A binder for this site on the BRCT domain of the Schizosaccharomyces pombe cell fusion protein cfr1 faces a mixed chemical problem. The surface is mostly loop, with aliphatic side chains set among charged and polar groups that are costly to bury without a partner. All structures and outcomes here come from a structure prediction model, and none has been tested by experiment.

Target sequence: LRMIDLTGIQVCVGNMVPNEMEALQKCIERIHARPIQTSVRIDTTHFICSSTGGPEYEKAKAANIPILGLDYLLKCESEGRLVNVSGFYI

Starting sequence of the 92-residue minibinder: NRVRVEFEGVTEEVDPAKFQREMQRSKEIFRRFKRRNPNVADAVDELIAAIDAGASVLEILNIVRDHAKKQSSPALDLKIDHMKYKIREAAQ

Folding the sequences together gives this model.
């Protein structure tokens, strides 16, 4: 048994290449995080994208929501916990 | 039993008990938002205090309106959008 307490993660997805989008969805399911959002909301905890830009990216930036690559979530899954966001910013 | 609400272009008849429960559930979301956005921390603290004091639907929404009059901020727009969503949830 591994202690994985990632269920409070609420991702909003930005510009994503298709293979990364598929991997993101599977990661979210494996860690039992909340369903992926397509619009930034006040409860968004992380904004995940392959590249910057677009209106939802600008909302996340304005609200100081961390803007990260998919590898951040994969690292959290691998370690079974929320890891430091530094080094994963897009 | 229901309260008629007009807020930021949304007009609904709201179950006040359901709205109050949703505000209680929203407090941790507001605290996280405050931590990320210290420039609006006082506004968020006032909102949380009103929720804790059992303020009415109309009082809570007036607080949010007053904050928007005093400060224009993209971060505050998310708070406004959250209230619109909760109004719709508390309506039929």
């Amino acid at each position: 048994l591994r202690m994985i307490d990632l269920t409070g993660i609420q991702v909003c997805v930005g510009n994503m290449v298709p293979n990364e989008m598929e991997a993101l969805q599977k990661c979210i399911e494996r860690i039992h995080a909340r369903p992926i959002q397509t619009s930034v909301r006040i409860d968004t905890t992380h904004f995940i994208c392959s590249s910057t830009g677009g209106p939802e990216y600008e909302k996340a930036k304005a609200a100081n929501i961390p803007i990260l690559g998919l590898d951040y979530l994969l690292k959290c899954e691998s370690e079974g916990r929320l890891v430091n966001v530094s080094g994963f910013y897009i | 039993n229901r309260v008629r609400v007009e807020f930021e272009g949304v007009t609904e008849e709201v179950d006040p008990a359901k709205f109050q429960r949703e505000m209680q559930r929203s407090k941790e979301i507001f605290r996280r938002f405050k931590r990320r956005n210290p420039n609006v921390a006082d506004a968020v603290d006032e909102l949380i205090a009103a929720i804790d004091a059992g303020a009415s639907v109309l009082e809570i929404l007036n607080i949010v309106r007053d904050h928007a009059k005093k400060q224009s901020s993209p971060a505050l727009d998310l708070k406004i959008d959250h209230m619109k969503y909760k109004i719709r949830e508390a309506a039929q």

The binder presents helix 1, the loop after it and helix 4 to two stretches of the target, Val40 to Thr45 and Ala62 to Pro66. Each trial makes substitutions in the parent sequence, the best binder up to that point, and is compared with it.

Trial 1 changes leucine 78 to methionine and tyrosine 85 to tryptophan, and the model says that the pair weakens the interface. In helix 4 of the parent, Leu78 rests against target Val40, Arg41 and Ile42, and Tyr85 against target Arg41. The variant cannot be placed reliably, and the effects of the two substitutions cannot be separated.

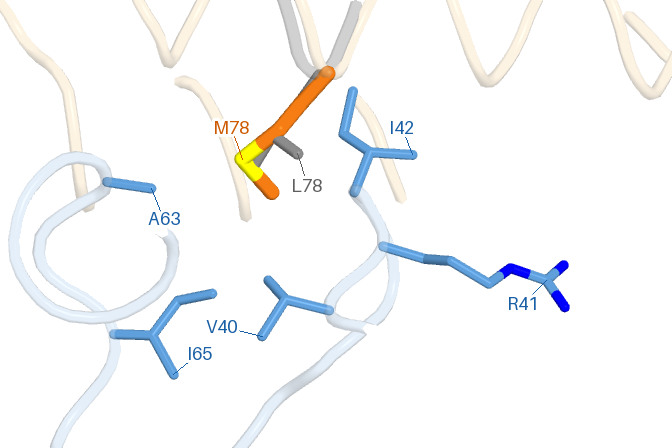
Leucine 78 to methionine near target Val40, Arg41 and Ile42, with the old side chain gray, the new one orange and target residues blue. Each close-up shows one of several predicted models, with close polar atoms joined by dashes; the text goes by what most predictions agree on, which may be fewer bonds.

For trial 2, arginine 32 to serine with arginine 36 to tyrosine, the predicted outcome is a large loss of affinity. In helix 1, Arg32 lies against target Thr45, while Arg36 hydrogen-bonds to the backbone of target Thr44 and Thr45. No dependable binding mode emerges, plausibly because neither replacement combines arginine's reach with its hydrogen-bond donors.

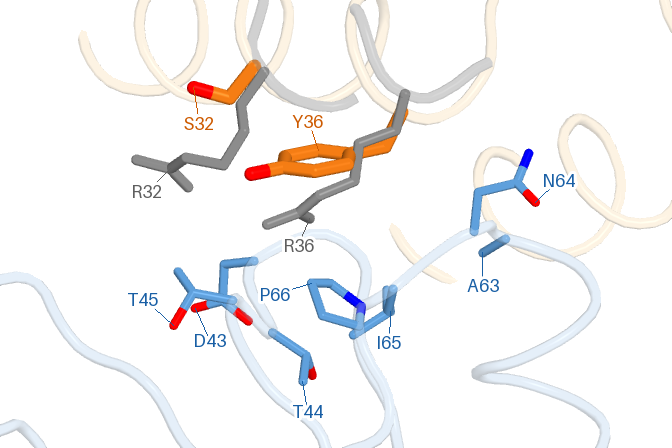
Arginine 32 to serine and arginine 36 to tyrosine, overlaid on the parent pose, near target Thr44, Thr45 and Asn64.

In trial 3, the variant with isoleucine 29 to arginine and histidine 82 to tryptophan is predicted to bind far less tightly than the parent sequence. The original residues meet target Ile42 from helices 1 and 4, and Ile29 also touches target Asp43. The variant's position is uncertain, but added charge or bulk may fit poorly around this nonpolar contact.

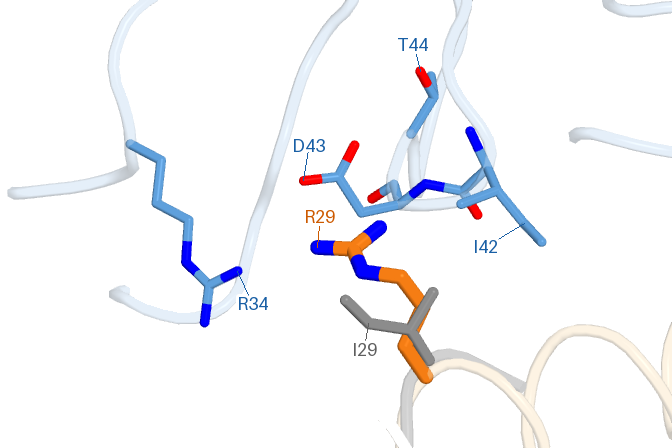
Isoleucine 29 to arginine, overlaid on the parent pose, near target Arg34, Ile42 and Asp43.

Carrying arginine 32 to phenylalanine in trial 4, the binder is severely impaired in predicted binding. Arg32 contacts target Thr45 in the parent, whereas the variant finds no convincing placement. This single substitution shows that the position matters, and suggests that a rigid, nonpolar ring is a poor neighbor for this polar part of the target loop.

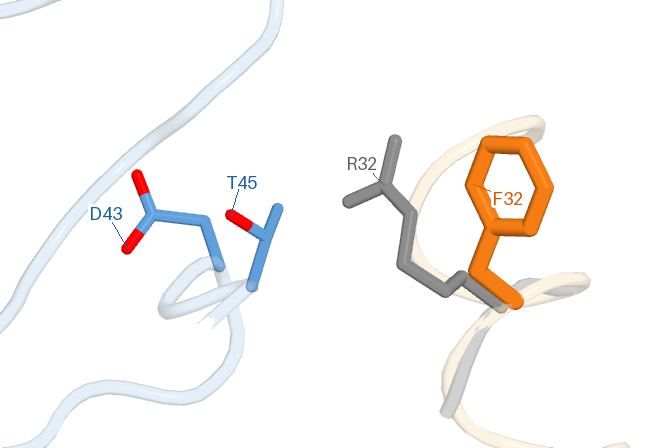
Arginine 32 to phenylalanine, overlaid on the parent pose, near target Asp43 and Thr45.

Trial 5 changes phenylalanine 33 to tyrosine and leucine 78 to arginine, which greatly weakens the modelled interface. Phe33 in helix 1 and Leu78 in helix 4 both cover target Ile42. The new contacts cannot be read with confidence, though burying either a hydroxyl or a charge against isoleucine could be costly.

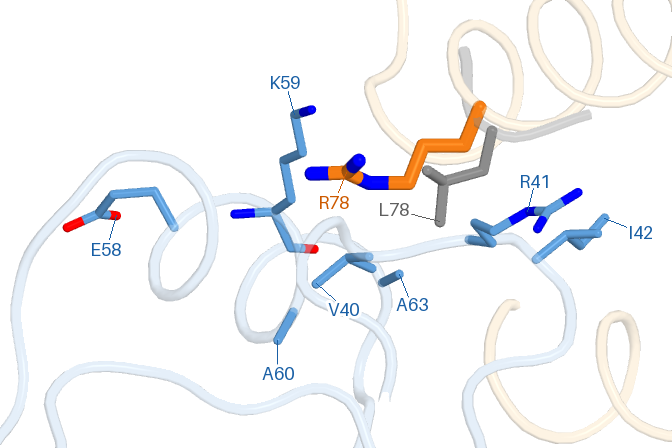
Leucine 78 to arginine, overlaid on the parent pose, near target Val40, Arg41, Ile42 and Ala63.

For trial 6, alanine 43 to leucine with tyrosine 85 to glutamate, the prediction is a large loss of affinity. Binder Ala43, in helix 2, has no persistent contact with the target, while Tyr85 lies along target Arg41. With no trustworthy complex for the variant, the contacts do not explain the loss.

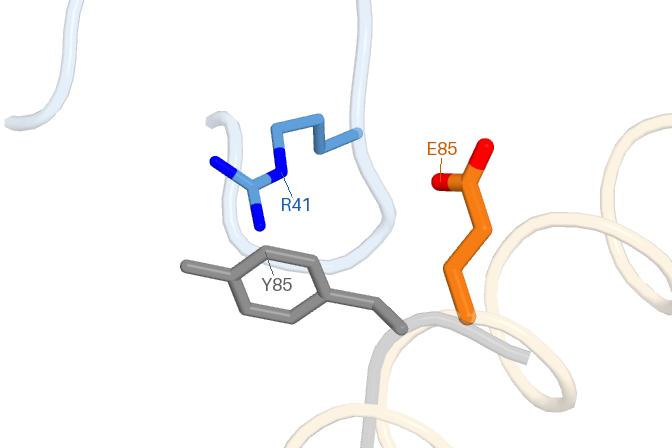
Tyrosine 85 to glutamate, overlaid on the parent pose, beside target Arg41.

In trial 7, the variant with tyrosine 85 to glutamate alone is predicted to bind more tightly than the parent sequence. A salt bridge replaces aromatic packing against target Arg41, and this charge pairing probably explains the gain. The comparison also ties the loss in trial 6 to binder Leu43, whose bulk may disturb the binder's own fold. Glu85 is carried forward.

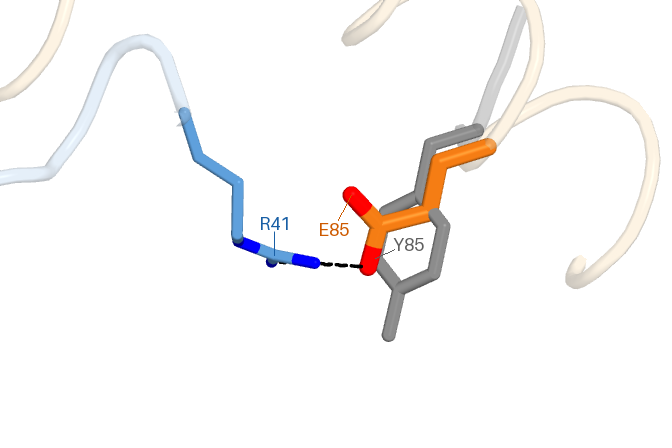
Tyrosine 85 to glutamate beside target Arg41.

Carrying phenylalanine 30 to tyrosine and phenylalanine 33 to alanine in trial 8, the binder is expected to bind much more weakly. Both helix 1 rings sit against target Ile42 in the parent, and the variant has no well-defined placement. The added hydroxyl, the lost nonpolar surface or both may spoil that packing.

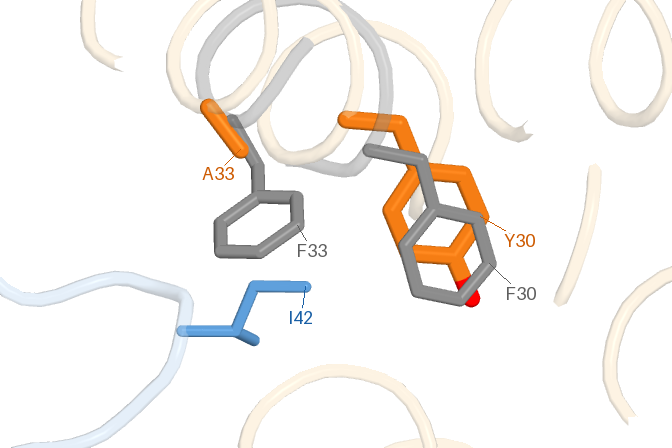
Phenylalanine 30 to tyrosine and phenylalanine 33 to alanine beside target Ile42.

Trial 9 changes phenylalanine 33 to leucine and lysine 79 to isoleucine, and the model says that this strengthens the interface. Leu33 keeps the contact with target Ile42, while Ile79 in helix 4 only grazes that residue, against which the lysine had packed. Binder Arg36 gains a contact with target Pro66, and binder Leu78 loses target Val40. A more aliphatic surrounding may suit target Ile42, but neither substitution can be credited alone. Both enter the parent sequence.

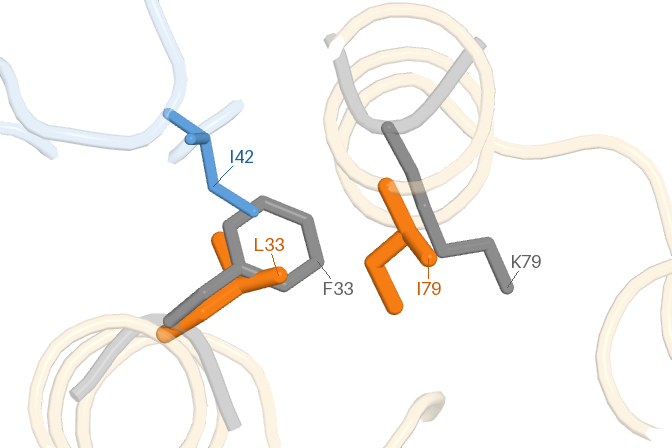
Phenylalanine 33 to leucine and lysine 79 to isoleucine beside target Ile42.

For trial 10, leucine 78 to tryptophan, the computed outcome is a large loss of affinity. Leucine fits against target Arg41 and Ile42, whereas the tryptophan variant cannot be positioned with confidence. The indole is probably too large or too rigid for this space.

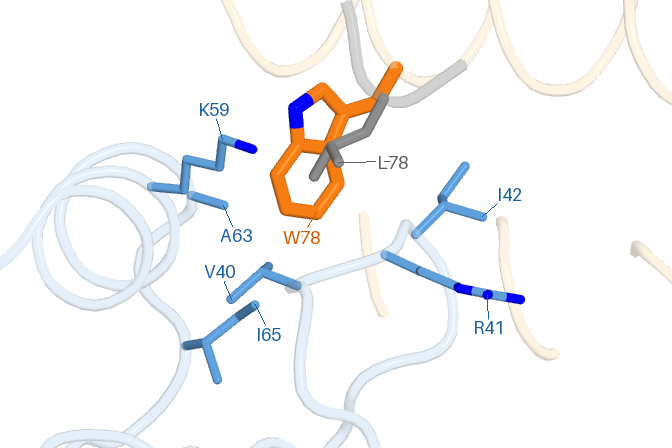
Leucine 78 to tryptophan near target Arg41, Ile42, Lys59 and Ala63.

In trial 11, the variant with proline 74 to leucine is predicted to bind about as tightly as the parent sequence. In helix 4, proline touches target Ala62, and leucine extends that contact to target Lys59 and Ala63. Losses elsewhere may offset this: binder Arg36 no longer packs against target Thr45, and binder Asn37 loses its hydrogen bond to target Asn64. Pro74 stays.

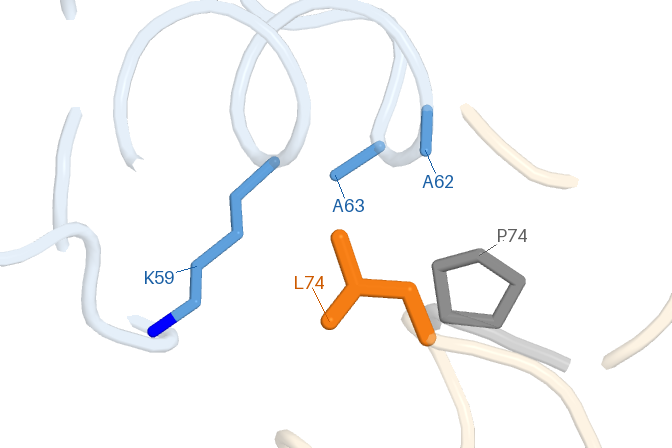
Proline 74 to leucine near target Lys59, Ala62 and Ala63.

Carrying asparagine 37 to leucine and proline 74 to tryptophan in trial 12, the binder is strongly impaired in modelled binding. Asn37, in the binder's loop, hydrogen-bonds to target Asn64 and the backbone of target Ala63. A leucine side chain cannot form such bonds, and tryptophan may crowd target Ala62, but the uncertain structure leaves the cause open.

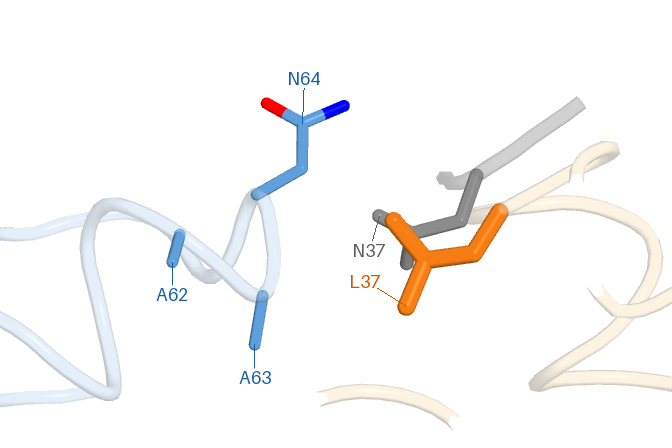
Asparagine 37 to leucine near target Ala62, Ala63 and Asn64.

Trial 13 changes arginine 36 to histidine, which sharply weakens the predicted interface. Histidine touches and hydrogen-bonds to target Asn64 but lacks arginine's bonds to the backbone of target Thr44 and Thr45. The binder shifts: its Asn37 reaches target Ala62 and its Pro74 target Glu58, while its Ile29 leaves target Asp43 and its Phe30 and Leu33 leave target Ile42. The long arginine side chain thus appears to hold helix 1 in register.

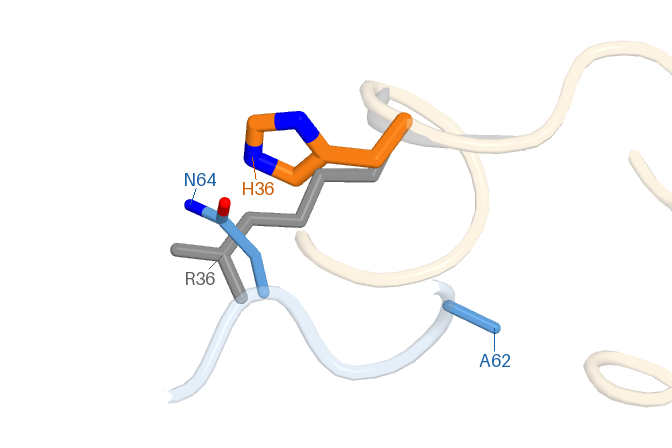
Arginine 36 to histidine near target Ala62 and Asn64, with the parent binder overlaid on the new pose.

For trial 14, arginine 32 to phenylalanine with leucine 78 to valine, the predicted outcome is a large drop in affinity. Arg32 now only brushes target Asp43, Thr44 and Thr45, while Leu78 meets target Arg41 and Ile42. The variant yields no reliable complex. Valine may be too short, although trial 4 suggests that Phe32 alone could account for the loss.

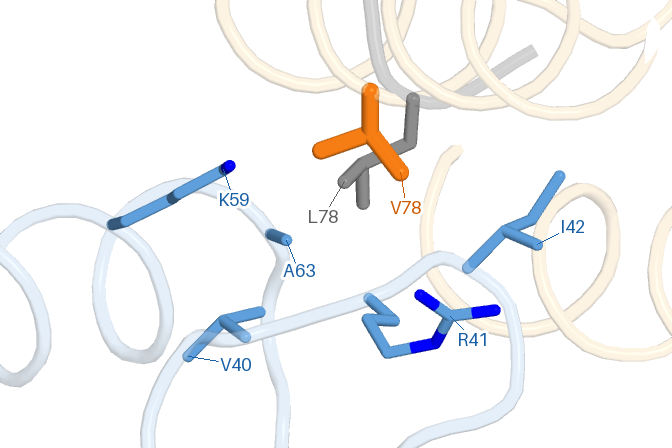
Leucine 78 to valine near target Arg41, Ile42 and Ala63.

In trial 15, the variant with glutamate 28 to arginine and leucine 78 to methionine is predicted to bind more tightly than the parent sequence. Met78 keeps target Ile42 and exchanges target Arg41 for Ala63, so its flexible chain may better span the two stretches of the site. Binder Arg36 loses its packing against target Thr45. Position 28, in helix 1, makes no lasting target contact before or after, but an indirect contribution remains possible, especially as Met78 brings no gain in the different setting of trial 1. Both substitutions are kept.

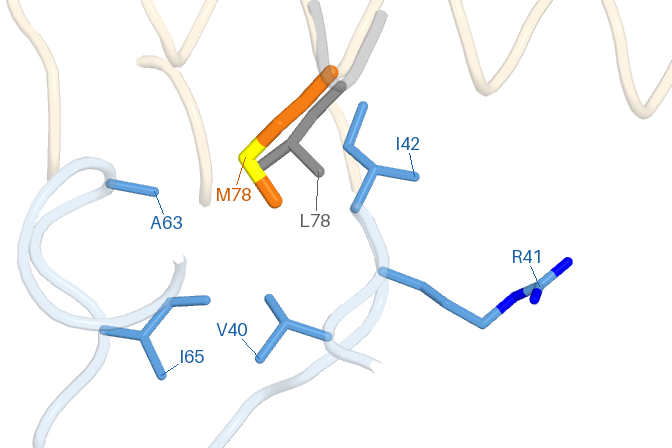
Leucine 78 to methionine near target Arg41, Ile42 and Ala63.

Carrying isoleucine 29 to tyrosine and asparagine 37 to leucine in trial 16, the binder is greatly impaired in computed binding. The parent's Ile29 rests on target Ile42 and Asp43, and its Asn37 bonds to target Ala63 and Asn64. The variant's contacts are unresolved. Leu37 is shared with trial 12, which casts suspicion on it without isolating it.

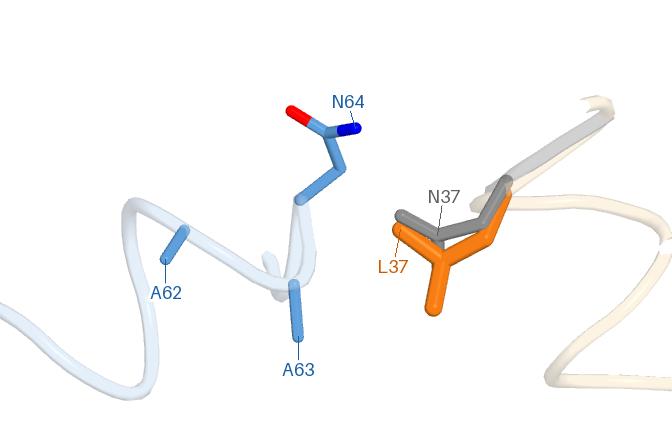
Asparagine 37 to leucine, overlaid on the parent pose, near target Ala62, Ala63 and Asn64.

Trial 17 changes glutamate 85 to lysine, and the model says that this weakens the interface. The salt bridge gives way to a positive charge close to target Arg41, supporting the inference that charge matters here. Glu85 stays.

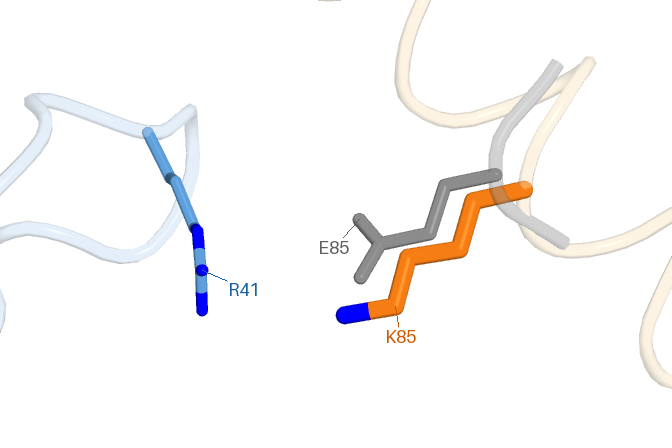
Glutamate 85 to lysine beside target Arg41.

The best design overall is that of trial 15, which differs from the start by Arg28, Leu33, Met78, Ile79 and Glu85. It is predicted to bind far better than the start, through a confidently modelled interface.

Final sequence: NRVRVEFEGVTEEVDPAKFQREMQRSKRIFRRLKRRNPNVADAVDELIAAIDAGASVLEILNIVRDHAKKQSSPALDMIIDHMKEKIREAAQ

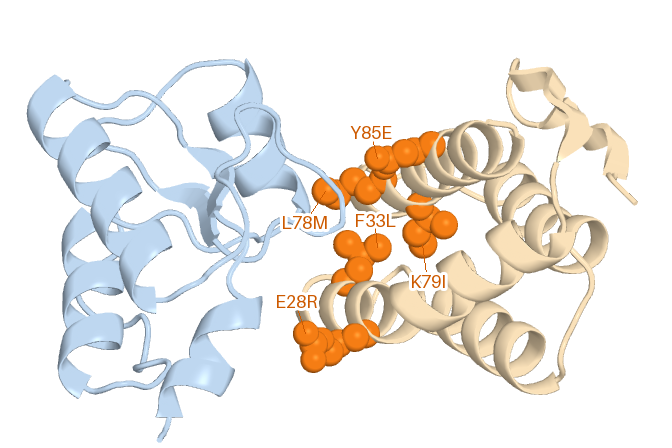
The final complex, with the target pale blue, the binder pale orange and side chains that differ from the start as orange spheres.

The predictions favor a close, largely nonpolar fit around target Ile42, supplied by binder Ile29, Phe30, Leu33, Met78 and His82. They also favor polar side chains that engage the target backbone: binder Arg36 at target Thr44 and Thr45, binder Arg32 at target Asp43 and, on less direct evidence, binder Asn37 at target Ala63. Binder position 85 does best with an acidic residue facing target Arg41, while position 74 accepts proline or leucine against target Ala62. The clearest binder residues to avoid are Phe32, His36, Leu43, Trp78 and Lys85. Paired substitutions further caution against removing Asn37 or adding polarity or bulk around target Ile42.